# Redesigning a nanobody against an ATP synthase epsilon subunit

Our target is the F0F1-type ATP synthase epsilon subunit from Candidatus Carsonella.

Target sequence: MNVFIISEYNEVFYSDINLVRLFFNKNSFSVMNNHVPTIGRISVISFKKKDKIYLYCLKNAHFIQKKNFLNIICDNYELL

Starting nanobody, numbered sequentially: QVQLVESGGGSVQPGGSLRLSCVVSGYGFINLRAGWFRQVPGKGLEWVSGINAGSGRTYYADSVKGRFTISQDNAKNTVYLQMNSLKPEDTAMYYCAALMEGYDGSDFNLYWGKGTQVTVSS

The two are predicted to dock like this:
């Protein structure tokens, strides 16, 4: 799946991601390819690529998941 | 099992200070990435501050820069949030969270504490 994180000034893109963990209100949600299309609010995402684990903290973020794309629109983000 | 236990919350007047602690126990402390989040009833979870033990870098939301300081004590597996110049809008339940990576090929996950209440009012 493809992960796209967009803010007003910056953007990042990751391809070939198998699993993304999404967190809002301490509840977690995992998405994979062919997941039912979903839209929601989000505060944190985490995923693995090439044995590196990415942790993004997001401000005022929403995600749109459709097919093999996960698009995240936010005010700002930090990679920890 | 992995456990995160927050402490140090309480009530203070505007301009006051509090120090939150988060004790992290369990396995997988190598490359600890941890942070503080807060929530006001009826609103979403807001990221406050983060620390990457591996790089030594610290991170802050704009609303707390210059007032809050995140730190850690490696010997005690504890993450701290020093909160100075507190404002009524800082009133929230504060949660500690940490990213844990499995040693045995298990998946990664973000673990959360139960929270500690901070109240800033006259």
């Amino acid at each position: 799946m493809n992960v796209f994180i967009i803010s007003e000034y910056n953007e990042v893109f990751y391809s070939d991601i198998n699993l993304v963990r999404l967190f809002f209100n301490k509840n977690s949600f995992s998405v994979m390819n062919n997941h039912v299309p979903t839209i929601g609010r989000i505060s944190v995402i985490s995923f693995k690529k090439k044995d590196k684990i990415y942790l993004y903290c997001l401000k005022n973020a929403h995600f749109i998941q459709k097919k093999n794309f996960l698009n995240i629109i936010c005010d700002n983000y930090e990679l920890l | 099992q992995v456990q995160l236990v927050e402490s140090g919350g309480g009530s203070v007047q505007p301009g006051g200070s509090l120090r939150l602690s988060c004790v992290v126990s369990g396995y997988g402390f190598i490359n600890l990435r941890a942070g503080w989040f807060r929530q006001v009833p009826g609103k979403g979870l807001e990221w406050v501050s983060g620390i990457n033990a591996g790089s030594g870098r610290t991170y802050y939301a704009d609303s707390v820069k210059g007032r809050f300081t995140i730190s850690q004590d490696n010997a005690k597996n504890t993450v701290y949030l020093q909160m100075n110049s507190l404002k009524p809008e800082d009133t929230a339940m504060y949660y500690c969270a940490a990213l844990m990576e499995g040693y045995d090929g298990s998946d990664f996950n973000l673990y959360w504490g139960k929270g500690t209440q901070v109240t800033v009012s006259s």

Every structure and every verdict on binding here comes from computation, not measurement.

## Phe51, Glu109 and Phe110

Our first candidate has phenylalanine in place of Ile51, glutamate in place of Asn109 and phenylalanine in place of Leu110. Set against the starting design, its predicted binding is far inferior.

Originally, Leu110 rests against target Phe23 and Val44, Asn109 meets target Arg21, and Ile51 grazes target Leu80. The candidate yields no reliable structure, so crowding by the new rings is only a guess. The start remains our reference, the best design so far, on which each candidate is built.

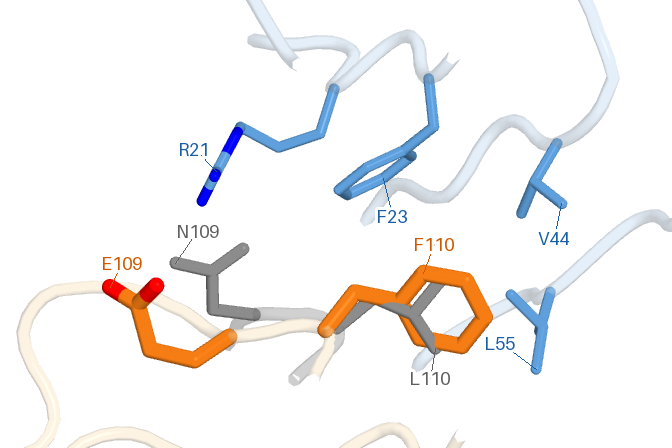
Binder Phe110 and Glu109 with target Arg21, Phe23 and Val44; old side chains are gray, new ones orange and target residues blue. Throughout, dashed lines are the polar contacts of just the one model drawn; the text counts only contacts that most of the models share.

## Lys32 and Tyr105

Modeling suggests that, with lysine in place of Leu32 and tyrosine in place of Gly105, the binder gains affinity.

Position 32 makes no lasting target contact either way. Tyr105 brushes target Lys48 and Ile53, where glycine had no steady partner, but so light a touch hardly explains the gain. We carry both substitutions forward.

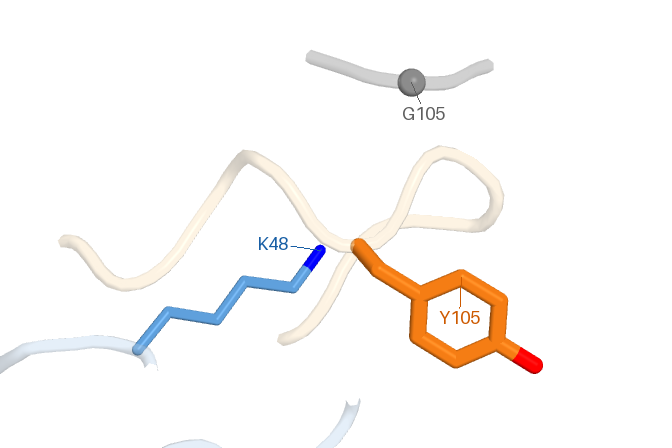
Tyrosine in place of Gly105 near target Lys48, with the old binder laid onto the new pose.

## Ile33 and Val53

The sequence containing isoleucine in place of Arg33 and valine in place of Ala53 is predicted to bind about as tightly as the reference.

Isoleucine keeps arginine's packing against target Leu55 and Leu80 but loses its hydrogen bonds to the backbone of target Ile53 and Leu80. A new salt bridge from binder Glu101 to target Lys48 may compensate. Binder position 53 stays off the interface, and we keep neither substitution.

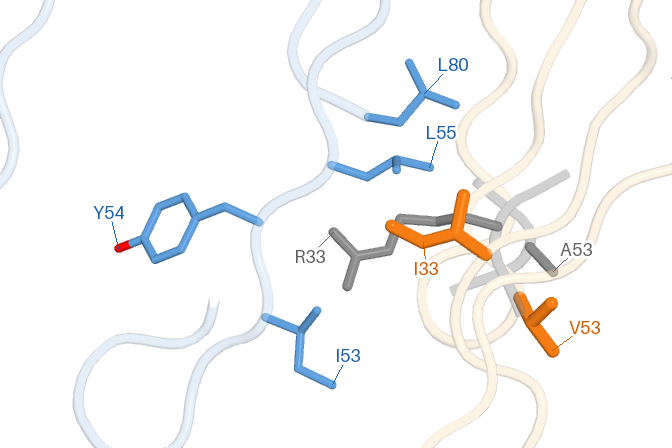
Binder substitutions Ile33 and Val53, with target Ile53, Leu55 and Leu80.

## Tyr29 and Gly105

What tyrosine in place of Phe29 and glycine in place of Tyr105 do, basically, is leave predicted binding as it was.

Position 29 has no steady partner, while Gly105 hydrogen-bonds to target Lys48 through its own backbone. The ring at 105 therefore looks dispensable. The reference stands.

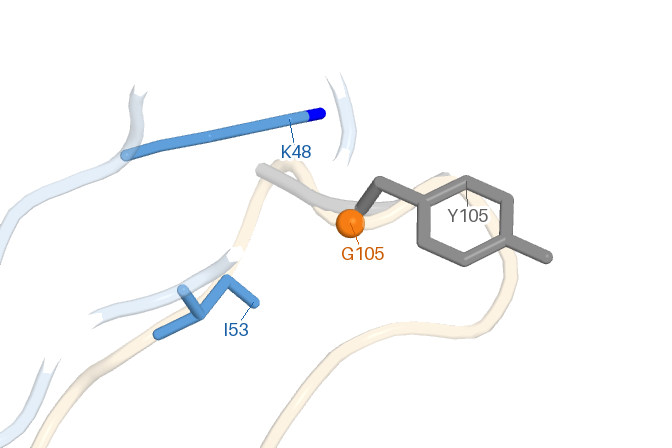
Glycine in place of Tyr105, beside target Lys48 and Ile53.

## His59 and Phe99

With histidine in place of Tyr59 and phenylalanine in place of Leu99, we get a weaker predicted hit than the reference.

His59 keeps the contact with target Leu80 and adds a hydrogen bond to Glu78. Phe99 reaches beyond target Leu55 to Ser46 and Ile53. But binder Phe108 loses its packing on target Arg21 and its backbone hydrogen bond to Ser46. Perhaps the new ring disturbs its neighbor, costing more than it adds. We drop both.

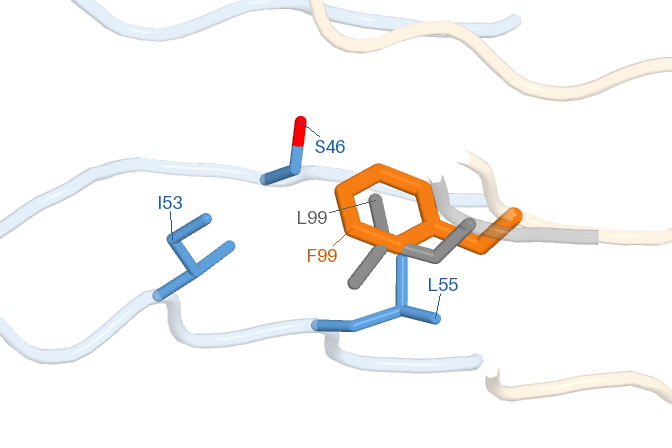
Phenylalanine in place of Leu99, with target Ser46, Ile53 and Leu55.

## Leu51 and Val110

Putting leucine in place of Ile51 and valine in place of Leu110 leaves the modeled complex about as stable.

Position 51 still grazes target Leu80. The shorter Val110 holds on to target Phe23 while letting go of Val44 and Leu55, so a smaller hydrophobic residue seems tolerable here. The reference is unchanged.

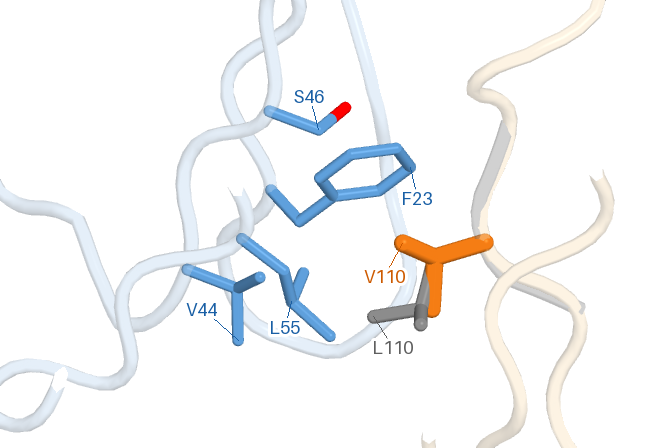
Valine in place of Leu110, with target Phe23, Val44 and Leu55.

## Met33 and Gln105

Set against the reference, the candidate with methionine in place of Arg33 and glutamine in place of Tyr105 is indistinguishable in predicted binding.

Like isoleucine, methionine lies against target Leu55 and Leu80 without arginine's hydrogen bonds, and binder Glu101 again pairs with target Lys48. Gln105 bonds to that lysine through its backbone. The exchanges appear to balance, and neither substitution is kept.

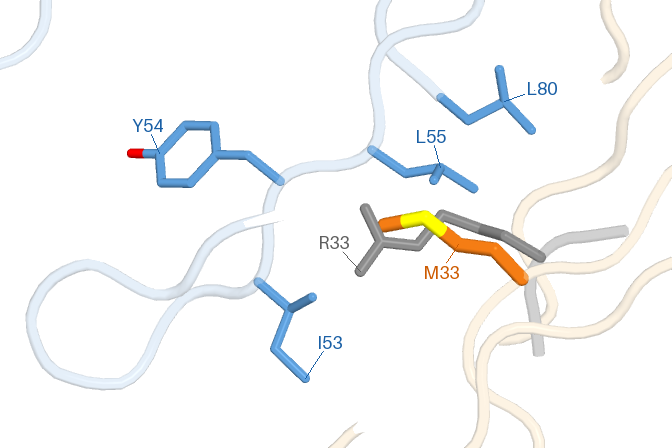
Methionine in place of Arg33, with target Ile53, Leu55 and Leu80.

## Tyr34 and Glu109

Modeling suggests that, with tyrosine in place of Ala34 and glutamate in place of Asn109, the binder loses a great deal of affinity.

Ala34 only skims target Leu80, so tyrosine may not fit. Glutamate might seem a natural partner for target Arg21, which Asn109 touches, yet both candidates carrying it lack a trustworthy structure. We cannot separate it from its companions, and we discard the pair.

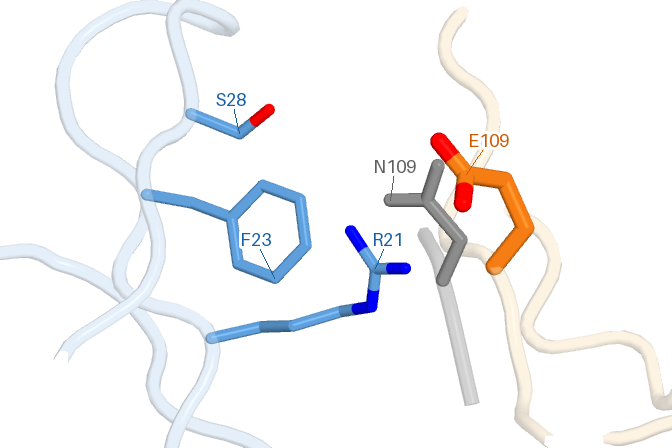
Glutamate in place of Asn109, with target Arg21, Phe23 and Ser28.

## Leu31 and Ile33

The sequence containing leucine in place of Asn31 and isoleucine in place of Arg33 is predicted to bind more tightly.

Ile33 gives up arginine's hydrogen bonds and its contact with target Leu55, but keeps Leu80. In the binder's framework, Phe37 now meets target Cys57 and Trp47 meets target Leu80, while the Glu101 salt bridge forms again. Ile33 brought no gain alongside Val53, so Leu31 may contribute, although position 31 has no steady contact before or after. This becomes the reference.

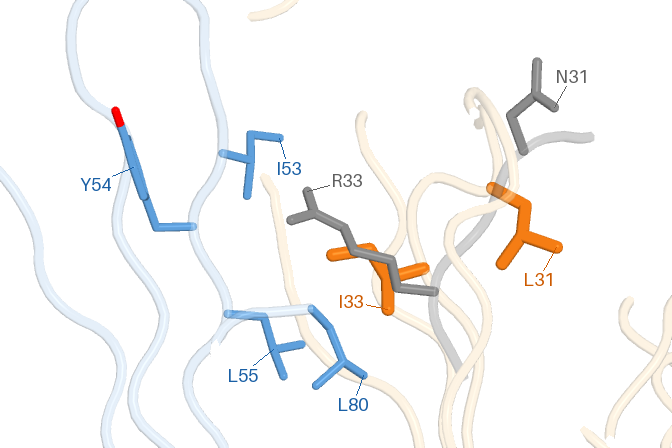
Binder substitutions Ile33 and Leu31, with target Ile53, Leu55 and Leu80.

## Arg102, Ser103 and Arg105

What arginine in place of Gly102, serine in place of Tyr103 and arginine in place of Tyr105 do is boost predicted binding.

All sit in the CDR3 loop, but only position 105 steadily touches the target. Its backbone still bonds to target Lys48, and arginine adds a hydrogen bond to the backbone of target Asp51, though it brings positive charge near that lysine. We cannot apportion the credit, and all three go forward.

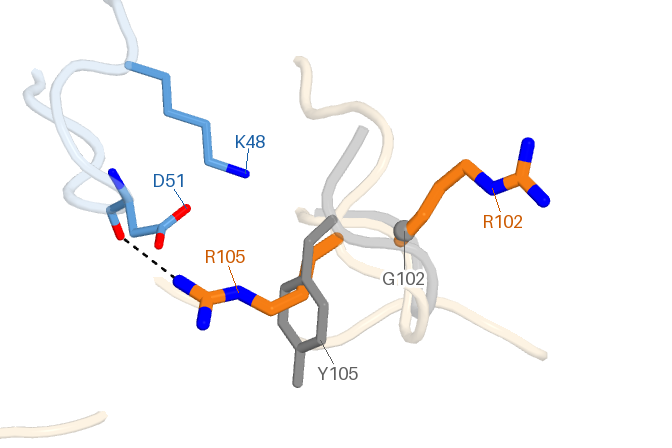
Binder substitutions Arg105 and Arg102, with target Lys48 and Asp51.

## Tyr29 and Gly105, revisited

With tyrosine in place of Phe29 and glycine in place of Arg105, we get a predicted hit comparable to the reference.

Position 29 remains out of contact. Glycine keeps the backbone bond to target Lys48, shedding both the bond to target Asp51 and the nearby like charge, effects that may cancel. We keep the reference.

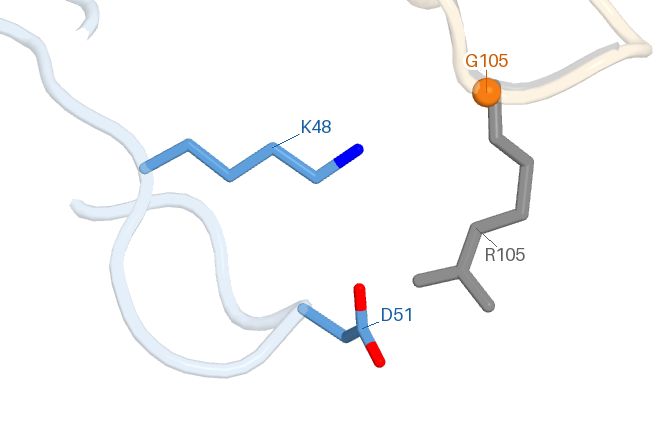
Glycine in place of Arg105, with target Lys48 and Asp51.

## Leu33 and Pro107

Putting leucine in place of Ile33 and proline in place of Asp107 is predicted to destabilize the complex severely.

In the reference, Ile33 touches target Leu55 and Leu80, and Asp107 forms a salt bridge with target Arg21. Proline removes that charge and constrains the loop, a plausible cause, but no dependable structure emerges and leucine may share the blame. Neither stays.

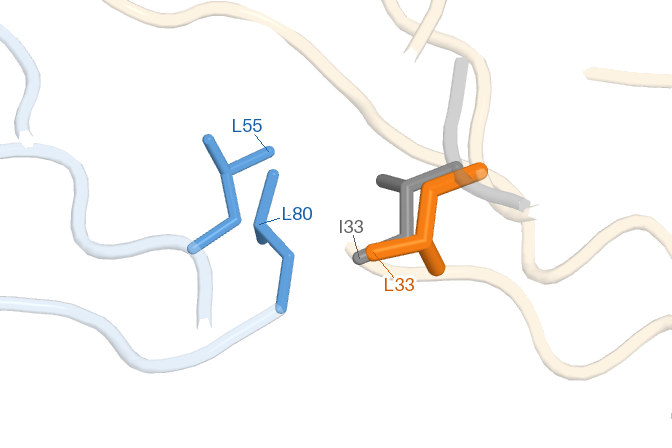
Leucine in place of Ile33, with target Leu55 and Leu80.

## Thr33 and Asp50

Against the reference, the candidate with threonine in place of Ile33 and aspartate in place of Gly50 is far inferior in computed binding.

Gly50, in CDR2, lies just within reach of target Leu80, which Ile33 also covers. The model cannot place this candidate with confidence, but a charge and a hydroxyl would probably suit that greasy spot poorly. We leave both behind.

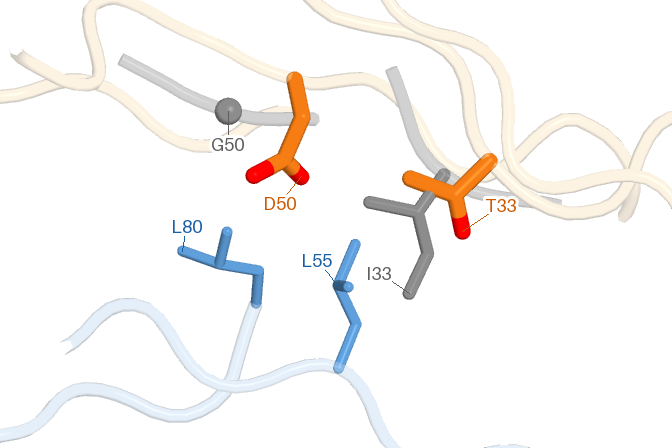
Binder substitutions Thr33 and Asp50, with target Leu55 and Leu80.

## Met33 and Met50

Modeling suggests that, with methionine in place of both Ile33 and Gly50, affinity falls sharply.

Both methionines touch target Leu80, but position 33 loses target Leu55. Binder Tyr59 and Phe108 also lose target Glu78 and Leu19, respectively. Since Met33 was tolerated in an earlier background, bulk at position 50 is the likelier problem, even when hydrophobic. The reference holds.

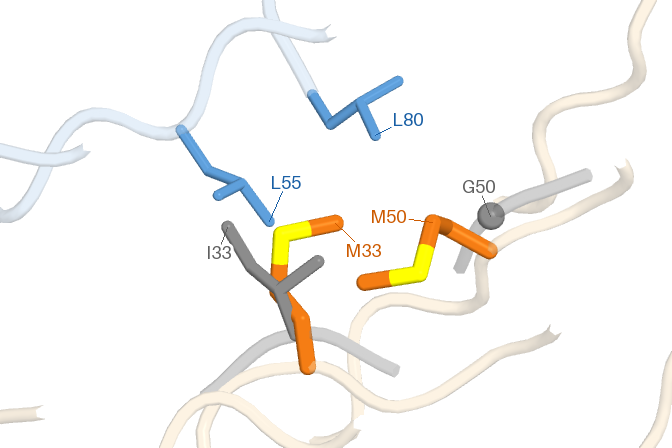
Binder substitutions Met33 and Met50, with target Leu55 and Leu80.

## Gly59, Gly108 and Met110

The sequence containing glycine in place of both Tyr59 and Phe108, plus methionine in place of Leu110, is predicted to bind far more loosely.

In the reference, Phe108 nestles among target Leu19, Arg21, Ser46, Phe47, Lys48 and Ile53, while Tyr59 covers target Glu78 and Leu80. Removing both rings probably strips away much of the packing, though we have no credible structure to inspect. Nothing goes forward.

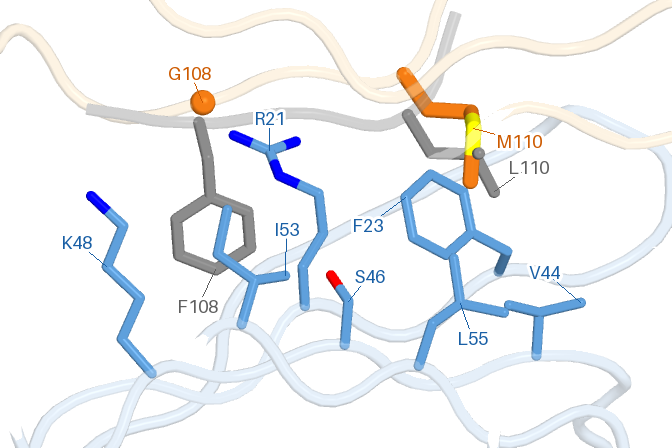
Binder substitutions Gly108 and Met110, with target residues including Arg21, Phe23, Val44 and Ile53.

## Arg50, Phe59 and Phe110

What arginine in place of Gly50, phenylalanine in place of Tyr59 and phenylalanine in place of Leu110 do is greatly reduce predicted binding.

The binder's placement is again uncertain. Position 59 loses only a hydroxyl, whereas Arg50 could crowd target Leu80, and Phe110 could crowd target Phe23 and Val44. Both suspicions fit earlier candidates, but neither is isolated. We retain the reference.

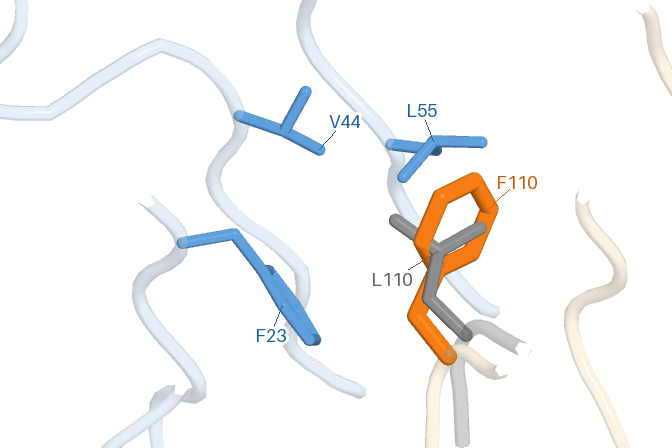
Phenylalanine in place of Leu110, with target Phe23, Val44 and Leu55.

## Thr57 and Gly105

With threonine in place of Arg57 and glycine in place of Arg105, the candidate is a comparable hit in the predictions.

Position 57 has no persistent contact either way. Gly105 loses the bond to target Asp51 and keeps its backbone bond to target Lys48, again suggesting that this side chain matters little. Neither substitution is adopted.

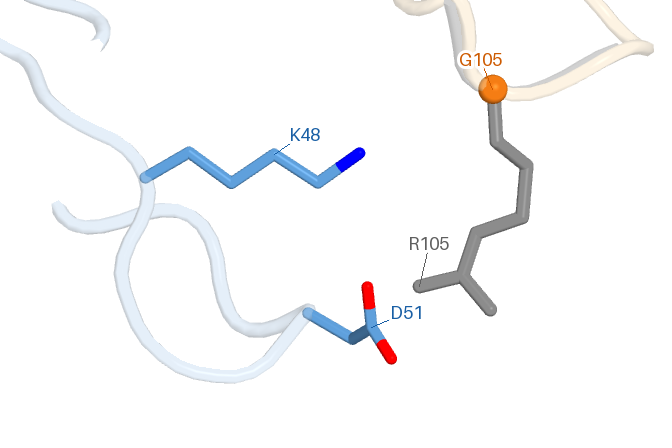
Glycine in place of Arg105, near target Lys48 and Asp51.

## What this target wants from a binder

The best design carries Leu31, Lys32, Ile33, Arg102, Ser103 and Arg105. Its interface is confidently modeled, and its predicted binding is far better than the start's.

Final sequence: QVQLVESGGGSVQPGGSLRLSCVVSGYGFILKIAGWFRQVPGKGLEWVSGINAGSGRTYYADSVKGRFTISQDNAKNTVYLQMNSLKPEDTAMYYCAALMERSDRSDFNLYWGKGTQVTVSS

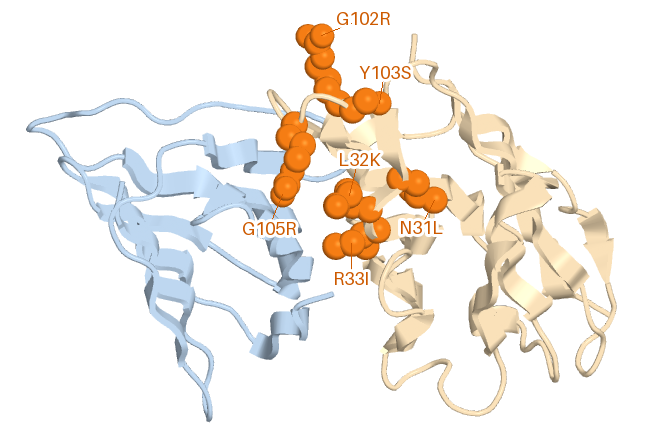
The final complex, with the target pale blue, the binder pale orange and side chains that differ from the start as orange spheres.

The predictions favor a broad hydrophobic surface shared between loops and framework. Aromatic Phe108 covers the target's strands around Ser46 and Ile53. Binder Ile33, Trp47 and Tyr59 gather around target Leu80, and binder Phe37 covers target Val44 and Cys57. At position 110, facing target Phe23, leucine or valine serves.

Around that surface, the models favor acidic residues at binder positions 101 and 107, paired with target Lys48 and Arg21. Position 105 can bond through its backbone and accepts varied side chains.

The predictions argue against bulk or charge at position 50, and against stripping the rings from 59 and 108. They also cast doubt on Tyr34, Phe99, Pro107, Glu109 and Phe110, although each was tried only in combination. Above all, they favor preserving the existing packing over adding contacts at its expense.